# Changing a minibinder against a bacterial transketolase-like protein

The surface this binder covers is built mostly from helices, with strands and loops alongside. It mixes nonpolar methionine and leucine side chains with glycines, which leave the backbone exposed, and with polar residues such as glutamate, glutamine and histidine. It belongs to a bacterial transketolase-like pyrimidine-binding domain-containing protein.

Target sequence, possibly a single domain: MKYFDELKRSMNFLAQDPRTVFLGQAVSVAGTAMSNTLKEVPADRLIELPVAEEMQMGMTTGLALTGLVPVSMFPRWNFLLLATNQLVNHLDKIHVMSNGGYKTKAIIRTGIGSQRPLHPQHQHVGDFTEAIRMMCSTIEVIRLEEPKDVFPAYEWALLRDDGRSTIVVEYGDYYNEK

Starting sequence of the 75-residue minibinder: MKRKLLILVFPLEDGLIQLVEYFDGEFYSKKFKTVEEAKREVEKIEKKHGVKVKKKFVLFEGYPIFYLVKEVEYS

Computed backbone of the complex, before any changes:
């Protein structure tokens, strides 16, 4: 099994749920490896956005509050950092702030760049995942280390009933190698 | 015939209020200095489409304010 094929299969699985909407930059056109996993997702499930990461995360939170399950794509980790205020102070906090009164389920896809060679860049990749885990109180962060981890993670993210959202961290170098 | 209309309003880190309208593949956004200005824009969008906001979240103590309209149908 290949990493890209499992991501594509996972996106197709998510699209079968009528609650899901897919948002991000270049989601309706071929442009990135991440957007190419959406080739079979119906066009009416896609919300194409300009480059505005804070706005995108705010939209993700709002869509989740309506009872939808937004699949929000930030292709690179540094793009997600621009959205940290909305992530940490709004999406992560709604369930607790409302004393369980609002249930929000969002799936955030983000990517880690090159893992080669092993050097300070690789060390910082691991630090980013742990940093987000430390900042968030309700959001679960899942790293997709192998092709076999991909579908179970997205299946769990969609089907969980605990009122928590999920950040799924993908390795961009694995799309074509594994 | 179903057409998607979403109206979202939320605060940004710099204190501005972001409004987003998404209608049937077309995107509109604007920033406002106050919630009251954003509310007036929501009213204009409601009149333009002949709808009412069905869900509205007003949070206390610095948390975001959301104005939400679900998908609507036009005959």

All structures and binding outcomes here come from computation, not from experiment. Each variant is compared with its parent, the best design up to that point. Changes are always in the binder, and the target's residues are marked as such.

## L8F

L8 lies in the binder's first strand, with unknown contacts because the starting design cannot be placed reliably on the target. What does phenylalanine do here?

Prediction: Predicted affinity is higher, and this variant becomes the parent. F8 rests on target M59, G62 and L63. Glycine has no side chain, so the flat ring probably fills the space over that part of the helix.

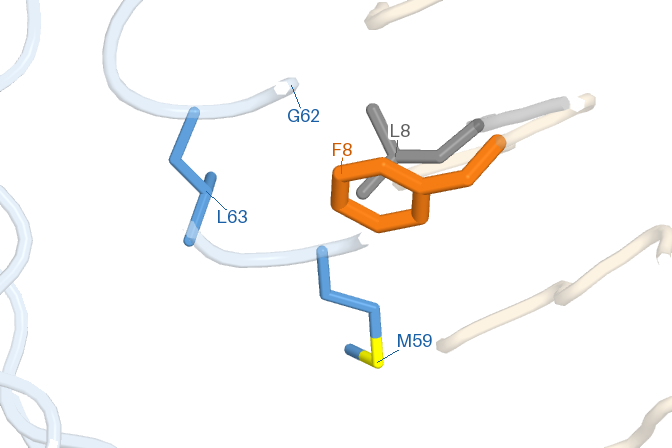
L8F with target M59, G62 and L63, showing the old side chain in gray, the new one in orange and target residues in blue. The close-ups each come from a single predicted structure, whose polar contacts are dashed; only those that persist from model to model count as bonds in the text.

## F8V and V69N

F8 covers target M59, G62 and L63, while V69, in strand 5, meets target T66. How do valine at 8 and asparagine at 69 compare?

Prediction: The pair is predicted to be harmful, so the parent stays. V8 reaches only target M59, and N69 grazes target T66 and L68, although binder L6 picks up target L63. Either change could cost nonpolar packing.

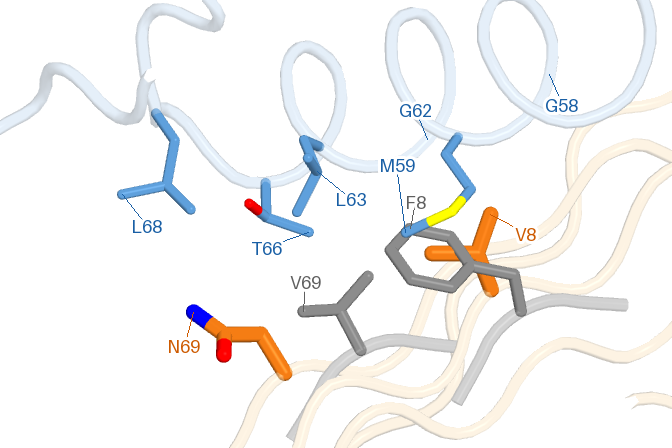
F8V and V69N with target G58, M59, G62, L63, T66 and L68.

## V20I

V20, in strand 2, sits against target M55 and M59. Does isoleucine's extra carbon matter?

Prediction: The change is predicted to be harmless, but brings no clear gain and is not kept. I20 meets the same methionines, while binder Y67 loses target G62. Isoleucine branches near the backbone as valine does, which may preserve the fit.

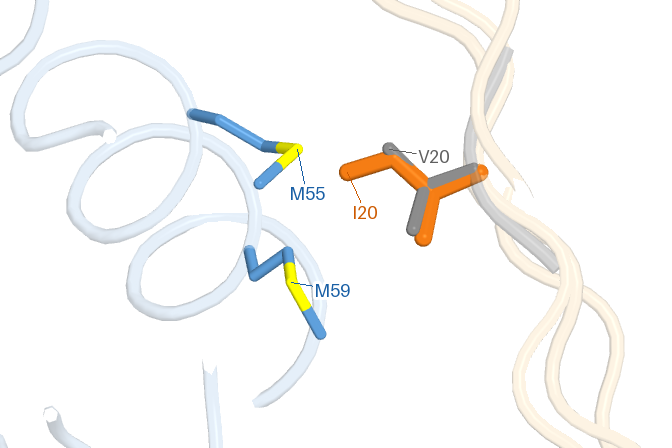
V20I with target M55 and M59.

## V58F

V58, in strand 4, has no consistent contact with the target in this parent. What follows from a larger, aromatic side chain?

Prediction: Predicted affinity is about the same, and valine stays. F58 reaches target L65 and Y102, but binder V20 loses target M59, so gain and loss may cancel.

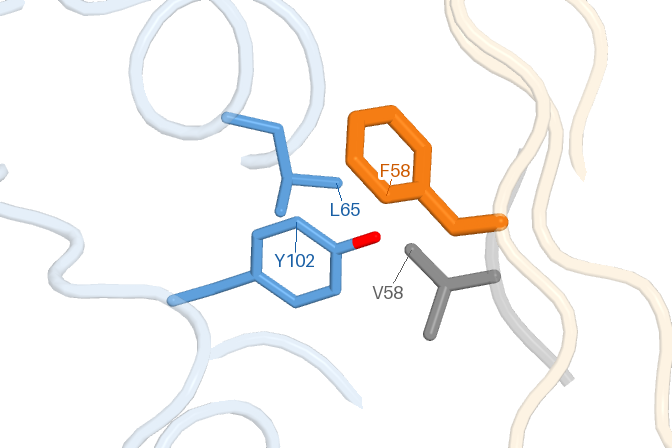
V58F with target L65 and Y102.

## I65V and E71L

In strand 5, I65 leans on target H90, and E71 has no lasting partner on the target. What if the first is shortened and the second made nonpolar?

Prediction: Together they are predicted to be helpful, and both are carried forward. Neither new residue holds a steady contact. Binder F60 gains target Y102, and binder Y67 loses target G62. These contacts do not explain the improvement or show which change is responsible.

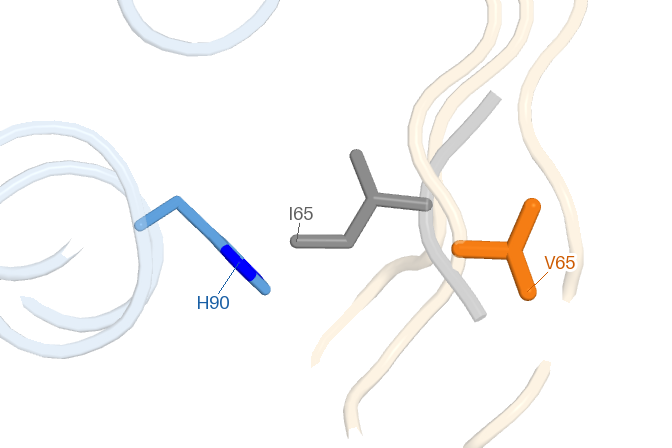
I65V with target H90.

## S29D and K56Y

S29, in strand 3, only brushes target M55, as K56, in strand 4, does target L65. How do aspartate and tyrosine fare in their places?

Prediction: Predicted affinity hardly moves, and neither is kept. D29 settles against target M55 and Y56 against target T66. Possibly offsetting this, binder F60 loses target Y102, and binder E13 lies near the like charge of target E54.

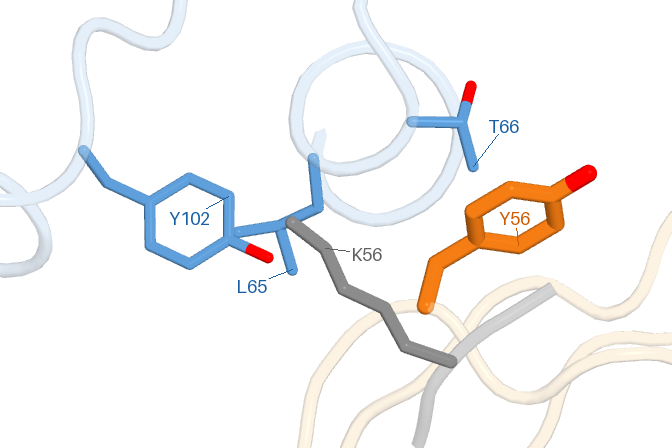
K56Y with target L65, T66 and Y102.

## G25K

G25 is a loop residue with no regular target contact. Does a long, positively charged side chain make a difference?

Prediction: Lysine is predicted to be harmless, with no benefit, so the parent stands. K25 also finds no steady partner, which probably explains the result, although binder F60 loses target Y102.

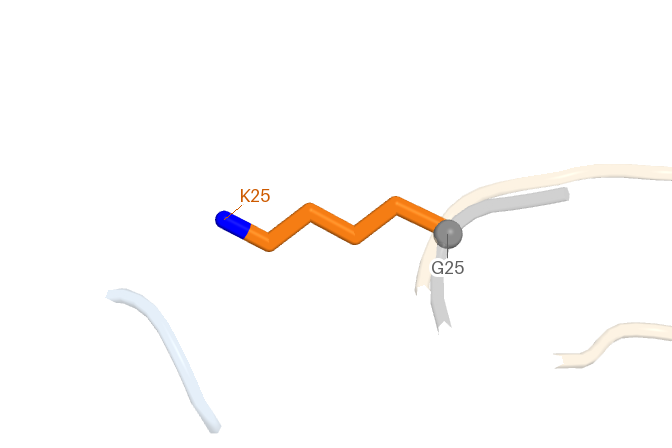
G25K, with no target residue near enough to draw.

## F10Q and F27L

F10, in strand 1, contacts target M55, G58 and Q86. F27, in strand 3, lies across target E48, L49, P50 and M59. What happens with glutamine and leucine instead?

Prediction: Predicted affinity is lower, and both rings stay. Q10 hydrogen-bonds to target Q86, and L27 touches target P50 and M55. Binder F8 slips from target G62 and L63 toward G58, and binder E13 loses its backbone hydrogen bond to target E54. The new polar contact apparently cannot make up for the disturbed packing.

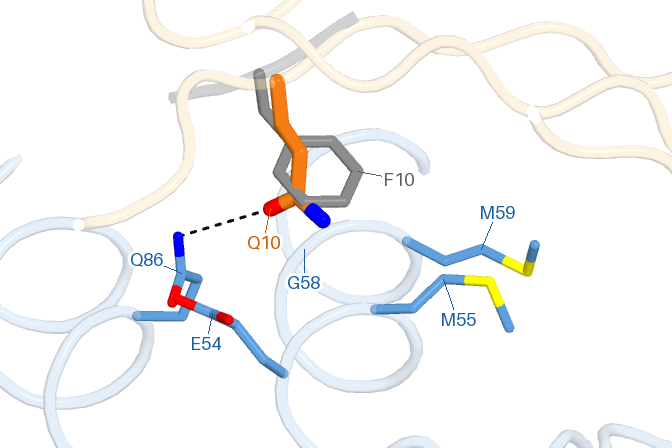
F10Q with target E54, M55, G58, M59 and Q86.

## V20Y and K56P

In this parent V20 touches target M55, and K56 skims target L65. What is the effect of tyrosine at 20 with proline at 56?

Prediction: The combination is predicted to be very harmful and is dropped. Y20 still meets target M55, while P56 has no stable contact. Binder F10 loses target M55, and binder E13 loses its backbone bond to target E54. Tyrosine may crowd its neighbors, or proline, lacking a backbone NH, may disrupt strand 4.

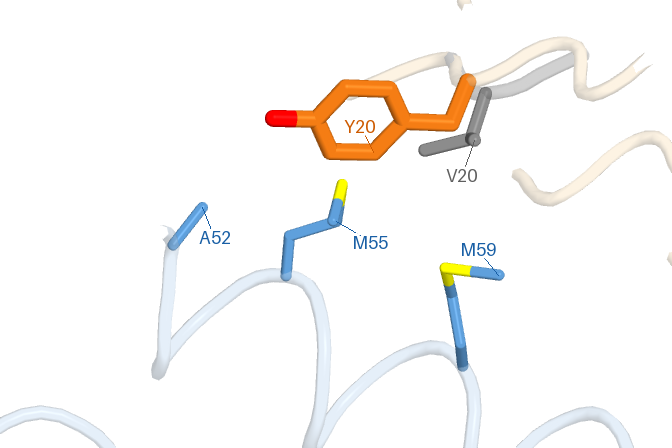
V20Y with target A52, M55 and M59.

## F8W

The ring of F8 sits over target M59, G62 and L63. How does the larger ring system of tryptophan compare?

Prediction: Predicted affinity is much lower, so F8 remains. W8 touches target M59 and L63 and hydrogen-bonds to that methionine's backbone, but leaves target G62. Binder F10 also loses target Q86. Tryptophan seems too bulky to lie snugly over the glycine.

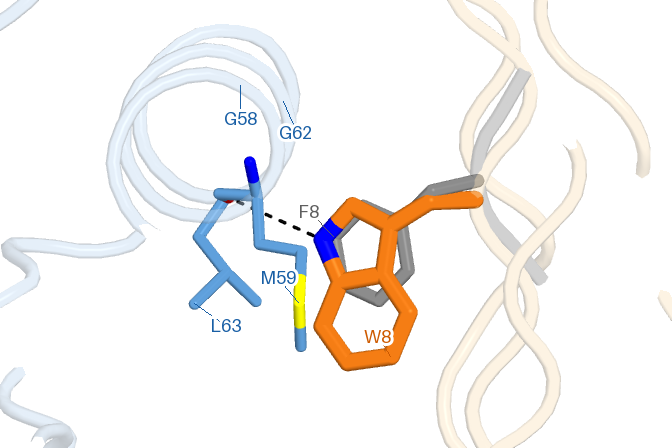
F8W with target G58, M59, G62 and L63.

## F27W and V58T

F27 spans target E48, L49, P50 and M59, and V58 now meets target L65 and Y102. What comes of enlarging the first and giving the second a hydroxyl?

Prediction: These changes are predicted to be strongly harmful and are not kept. The binder can no longer be placed with confidence, so contacts offer no explanation. Excess bulk at 27 and a polar group in nonpolar surroundings at 58 are both plausible causes.

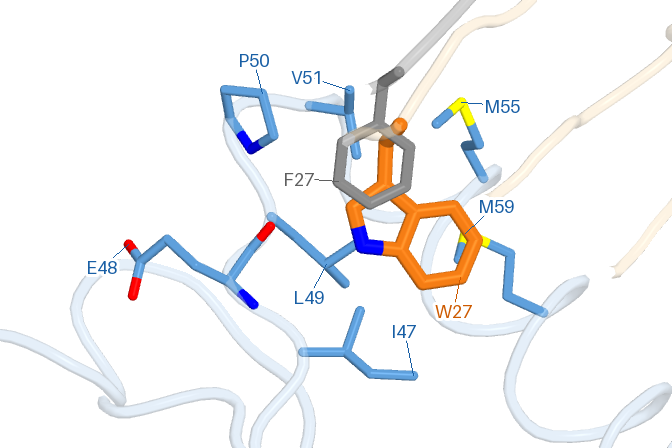
F27W, laid onto the parent's pose, with target I47, E48, L49, P50, V51, M55 and M59.

## L12S, E13D and V58L

L12, in strand 1, rests on target E54. The loop residue E13 makes a backbone hydrogen bond to that glutamate and touches target N85, while V58 contacts target L65 and Y102. What if 12 and 13 shrink as 58 grows?

Prediction: This variant has lower predicted affinity and is set aside. S12 only grazes target E54 and Q86, and L58 scarcely reaches target Y102. D13 keeps the old contacts but presses its negative charge close to target E54. Looser packing and repulsion may both contribute.

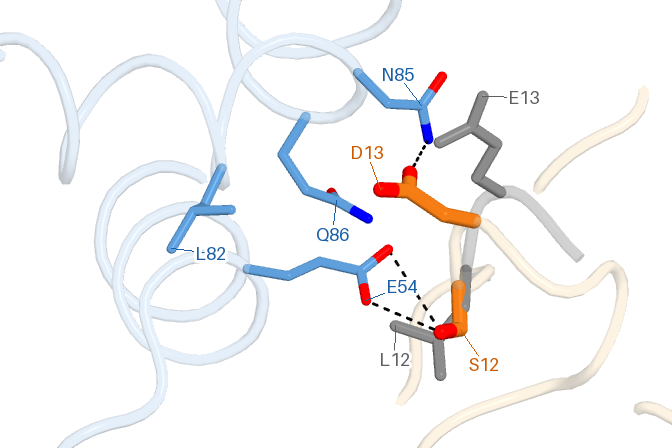
E13D and L12S with target E54, L82, N85 and Q86.

## V20L

V20 lies against target M55. How does leucine serve at this strand position?

Prediction: Leucine is predicted to be harmful, and valine stays. L20 still touches target M55, so the contacts give no reason. Since isoleucine is tolerated and the tyrosine variant is not, the position may prefer compact, beta-branched residues, which suit strands.

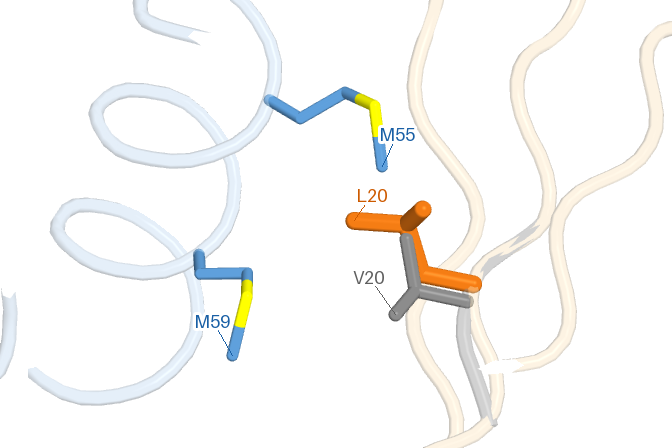
V20L with target M55 and M59.

## F8Y and F66N

F8 contacts target M59, G62 and L63, and F66, in strand 5, contacts target T61 and L65. What results when one ring gains a hydroxyl and the other gives way to an amide?

Prediction: Predicted affinity is far lower, and the parent is retained. No reliable bound arrangement emerges. Burying a hydroxyl at 8 or removing the ring at 66 could be responsible, but their effects cannot be separated.

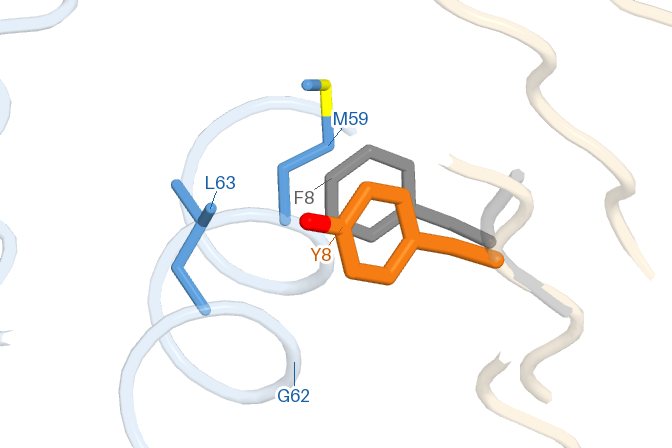
F8Y with target M59, G62 and L63.

## K4M, S29L and V65I

K4, in strand 1, hydrogen-bonds to the backbone of target D44. S29 just brushes target M55, and V65 has no persistent contact. What do more hydrophobic residues do at these positions?

Prediction: The set is predicted to be very helpful and becomes the parent. M4 has no steady contact, but L29 lies against target M55, and I65 against target H90 and M97. Binder V58 gains target T66 and binder Y67 regains target G62, while binder F10 loses target Q86 and binder E13 nears the like charge of target E54. Added nonpolar packing probably outweighs the costs, though no single change can take the credit.

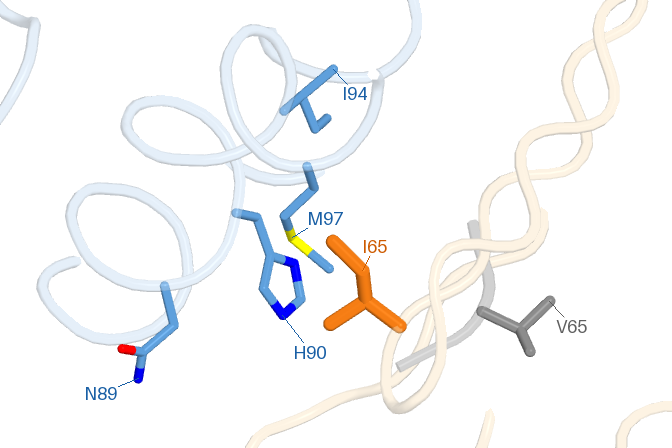
V65I with target N89, H90, I94 and M97.

## E13S, I65V and Y67K

E13 touches target N85 and has a backbone bond to target E54, whose like charge is close. I65 meets target H90 and M97. Y67, in strand 5, covers target G58, T61, G62, L65 and H90, and hydrogen-bonds to target Q86 and H90. How do serine, valine and lysine compare?

Prediction: Predicted affinity is much lower, and none is kept. S13 adds a hydrogen bond to target E54, but V65 loses target M97, and K67 retains only target T61, L65 and the bond to H90. Binder F60 trades target L65 and I94 for M97. Losing tyrosine's broad coverage is a likely cause, though it is not tested alone.

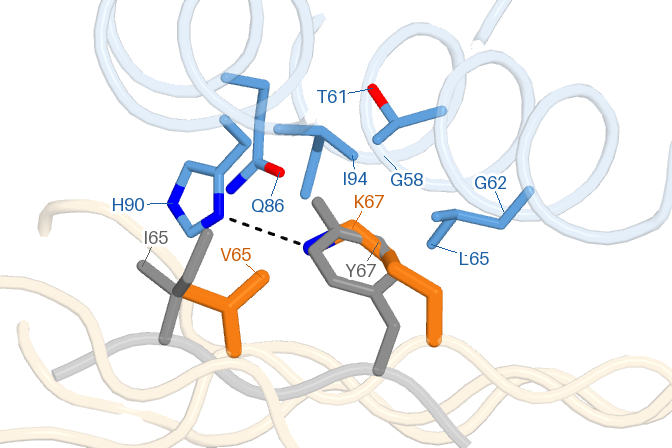
Y67K and I65V with target G58, T61, G62, L65, Q86, H90 and I94.

## F10I and E13N

F10 rests on target M55 and G58, and E13 sits by target E54 and N85. What happens with a branched residue at 10 and no charge at 13?

Prediction: The pair is predicted to be very harmful and is discarded. N13 keeps the backbone bond and packing without the repulsion, but I10 meets target G58 and M59, and the binder shifts. Its K56 and V58 lose target T66, and its F60 loses target L65. The ring at 10 may help set the binder's position.

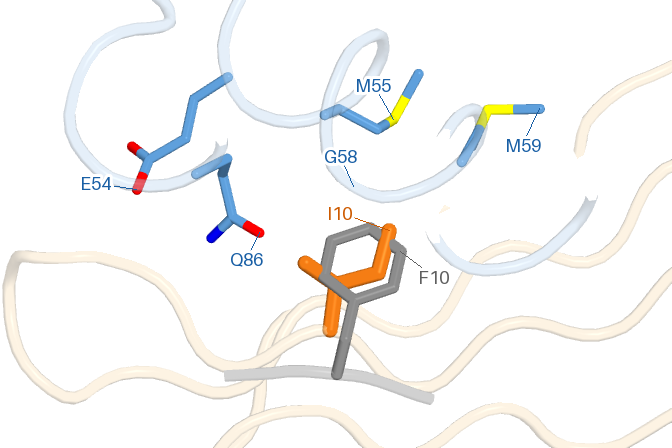
F10I with target E54, M55, G58, M59 and Q86.

## F10Y and I65V

F10 contacts target M55 and G58, while I65 contacts target H90 and M97. What follows from adding a hydroxyl to one and trimming a carbon from the other?

Prediction: Predicted affinity is far lower, so the parent stays. Y10 touches target G58 and Q86 but leaves M55, and V65 has no steady partner. Binder E13 loses its backbone bond to target E54, and binder V58 loses target T66. The hydroxyl may displace the ring, and the shorter residue at 65 may add to the cost.

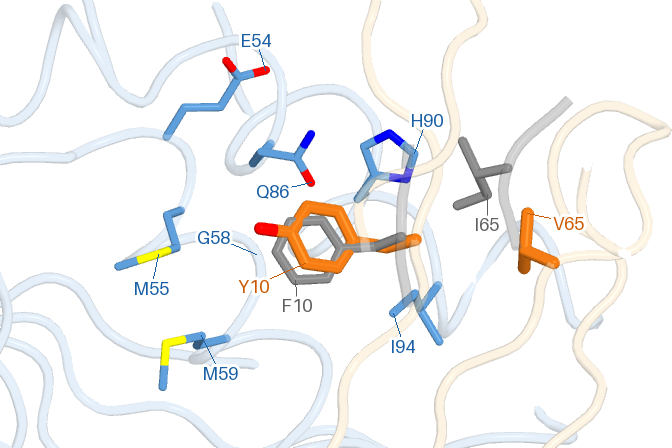
F10Y and I65V with target E54, M55, G58, M59, Q86, H90 and I94.

## The resulting design: K4M, L8F, S29L and E71L

The best design is the variant made by K4M, S29L and V65I, with far higher predicted affinity than the start. It inherits L8F and E71L, and position 65 is back to its original isoleucine.

Final sequence: MKRMLLIFVFPLEDGLIQLVEYFDGEFYLKKFKTVEEAKREVEKIEKKHGVKVKKKFVLFEGYPIFYLVKLVEYS

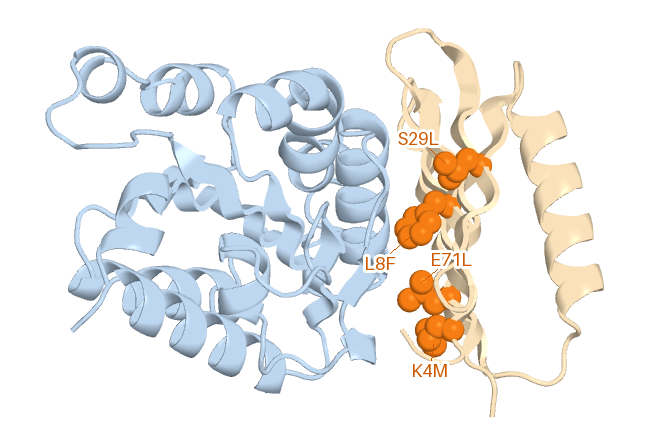
The final complex, with the target in pale blue, the binder in pale orange and side chains that differ from the start as orange spheres.

## What this target wants from a binder

The predictions favor strands that lay aromatic rings over the target helix bearing M55, G58, M59 and G62. Phenylalanine at binder position 8 has the clearest support, outperforming leucine and tryptophan in single changes. Combined changes also point to keeping F10 over target M55 and G58, F27 beside target L49, P50 and M59, and Y67, which adds hydrogen bonds to target Q86 and H90.

Around these rings, the predictions favor modest nonpolar side chains: valine or isoleucine at 20 and, less certainly, L29 on target M55, I65 on target H90 and M97, and V58, V69 and L71 around target T66. The best design also keeps binder F60 against target L65, I94 and Y102, and the backbone bond from binder position 13 to target E54.

The predictions argue against resizing the central phenylalanines or making them polar, and against leucine at 20 or tyrosine there combined with proline at 56. A new hydrogen bond does not raise predicted affinity in variants that give up close packing to make it.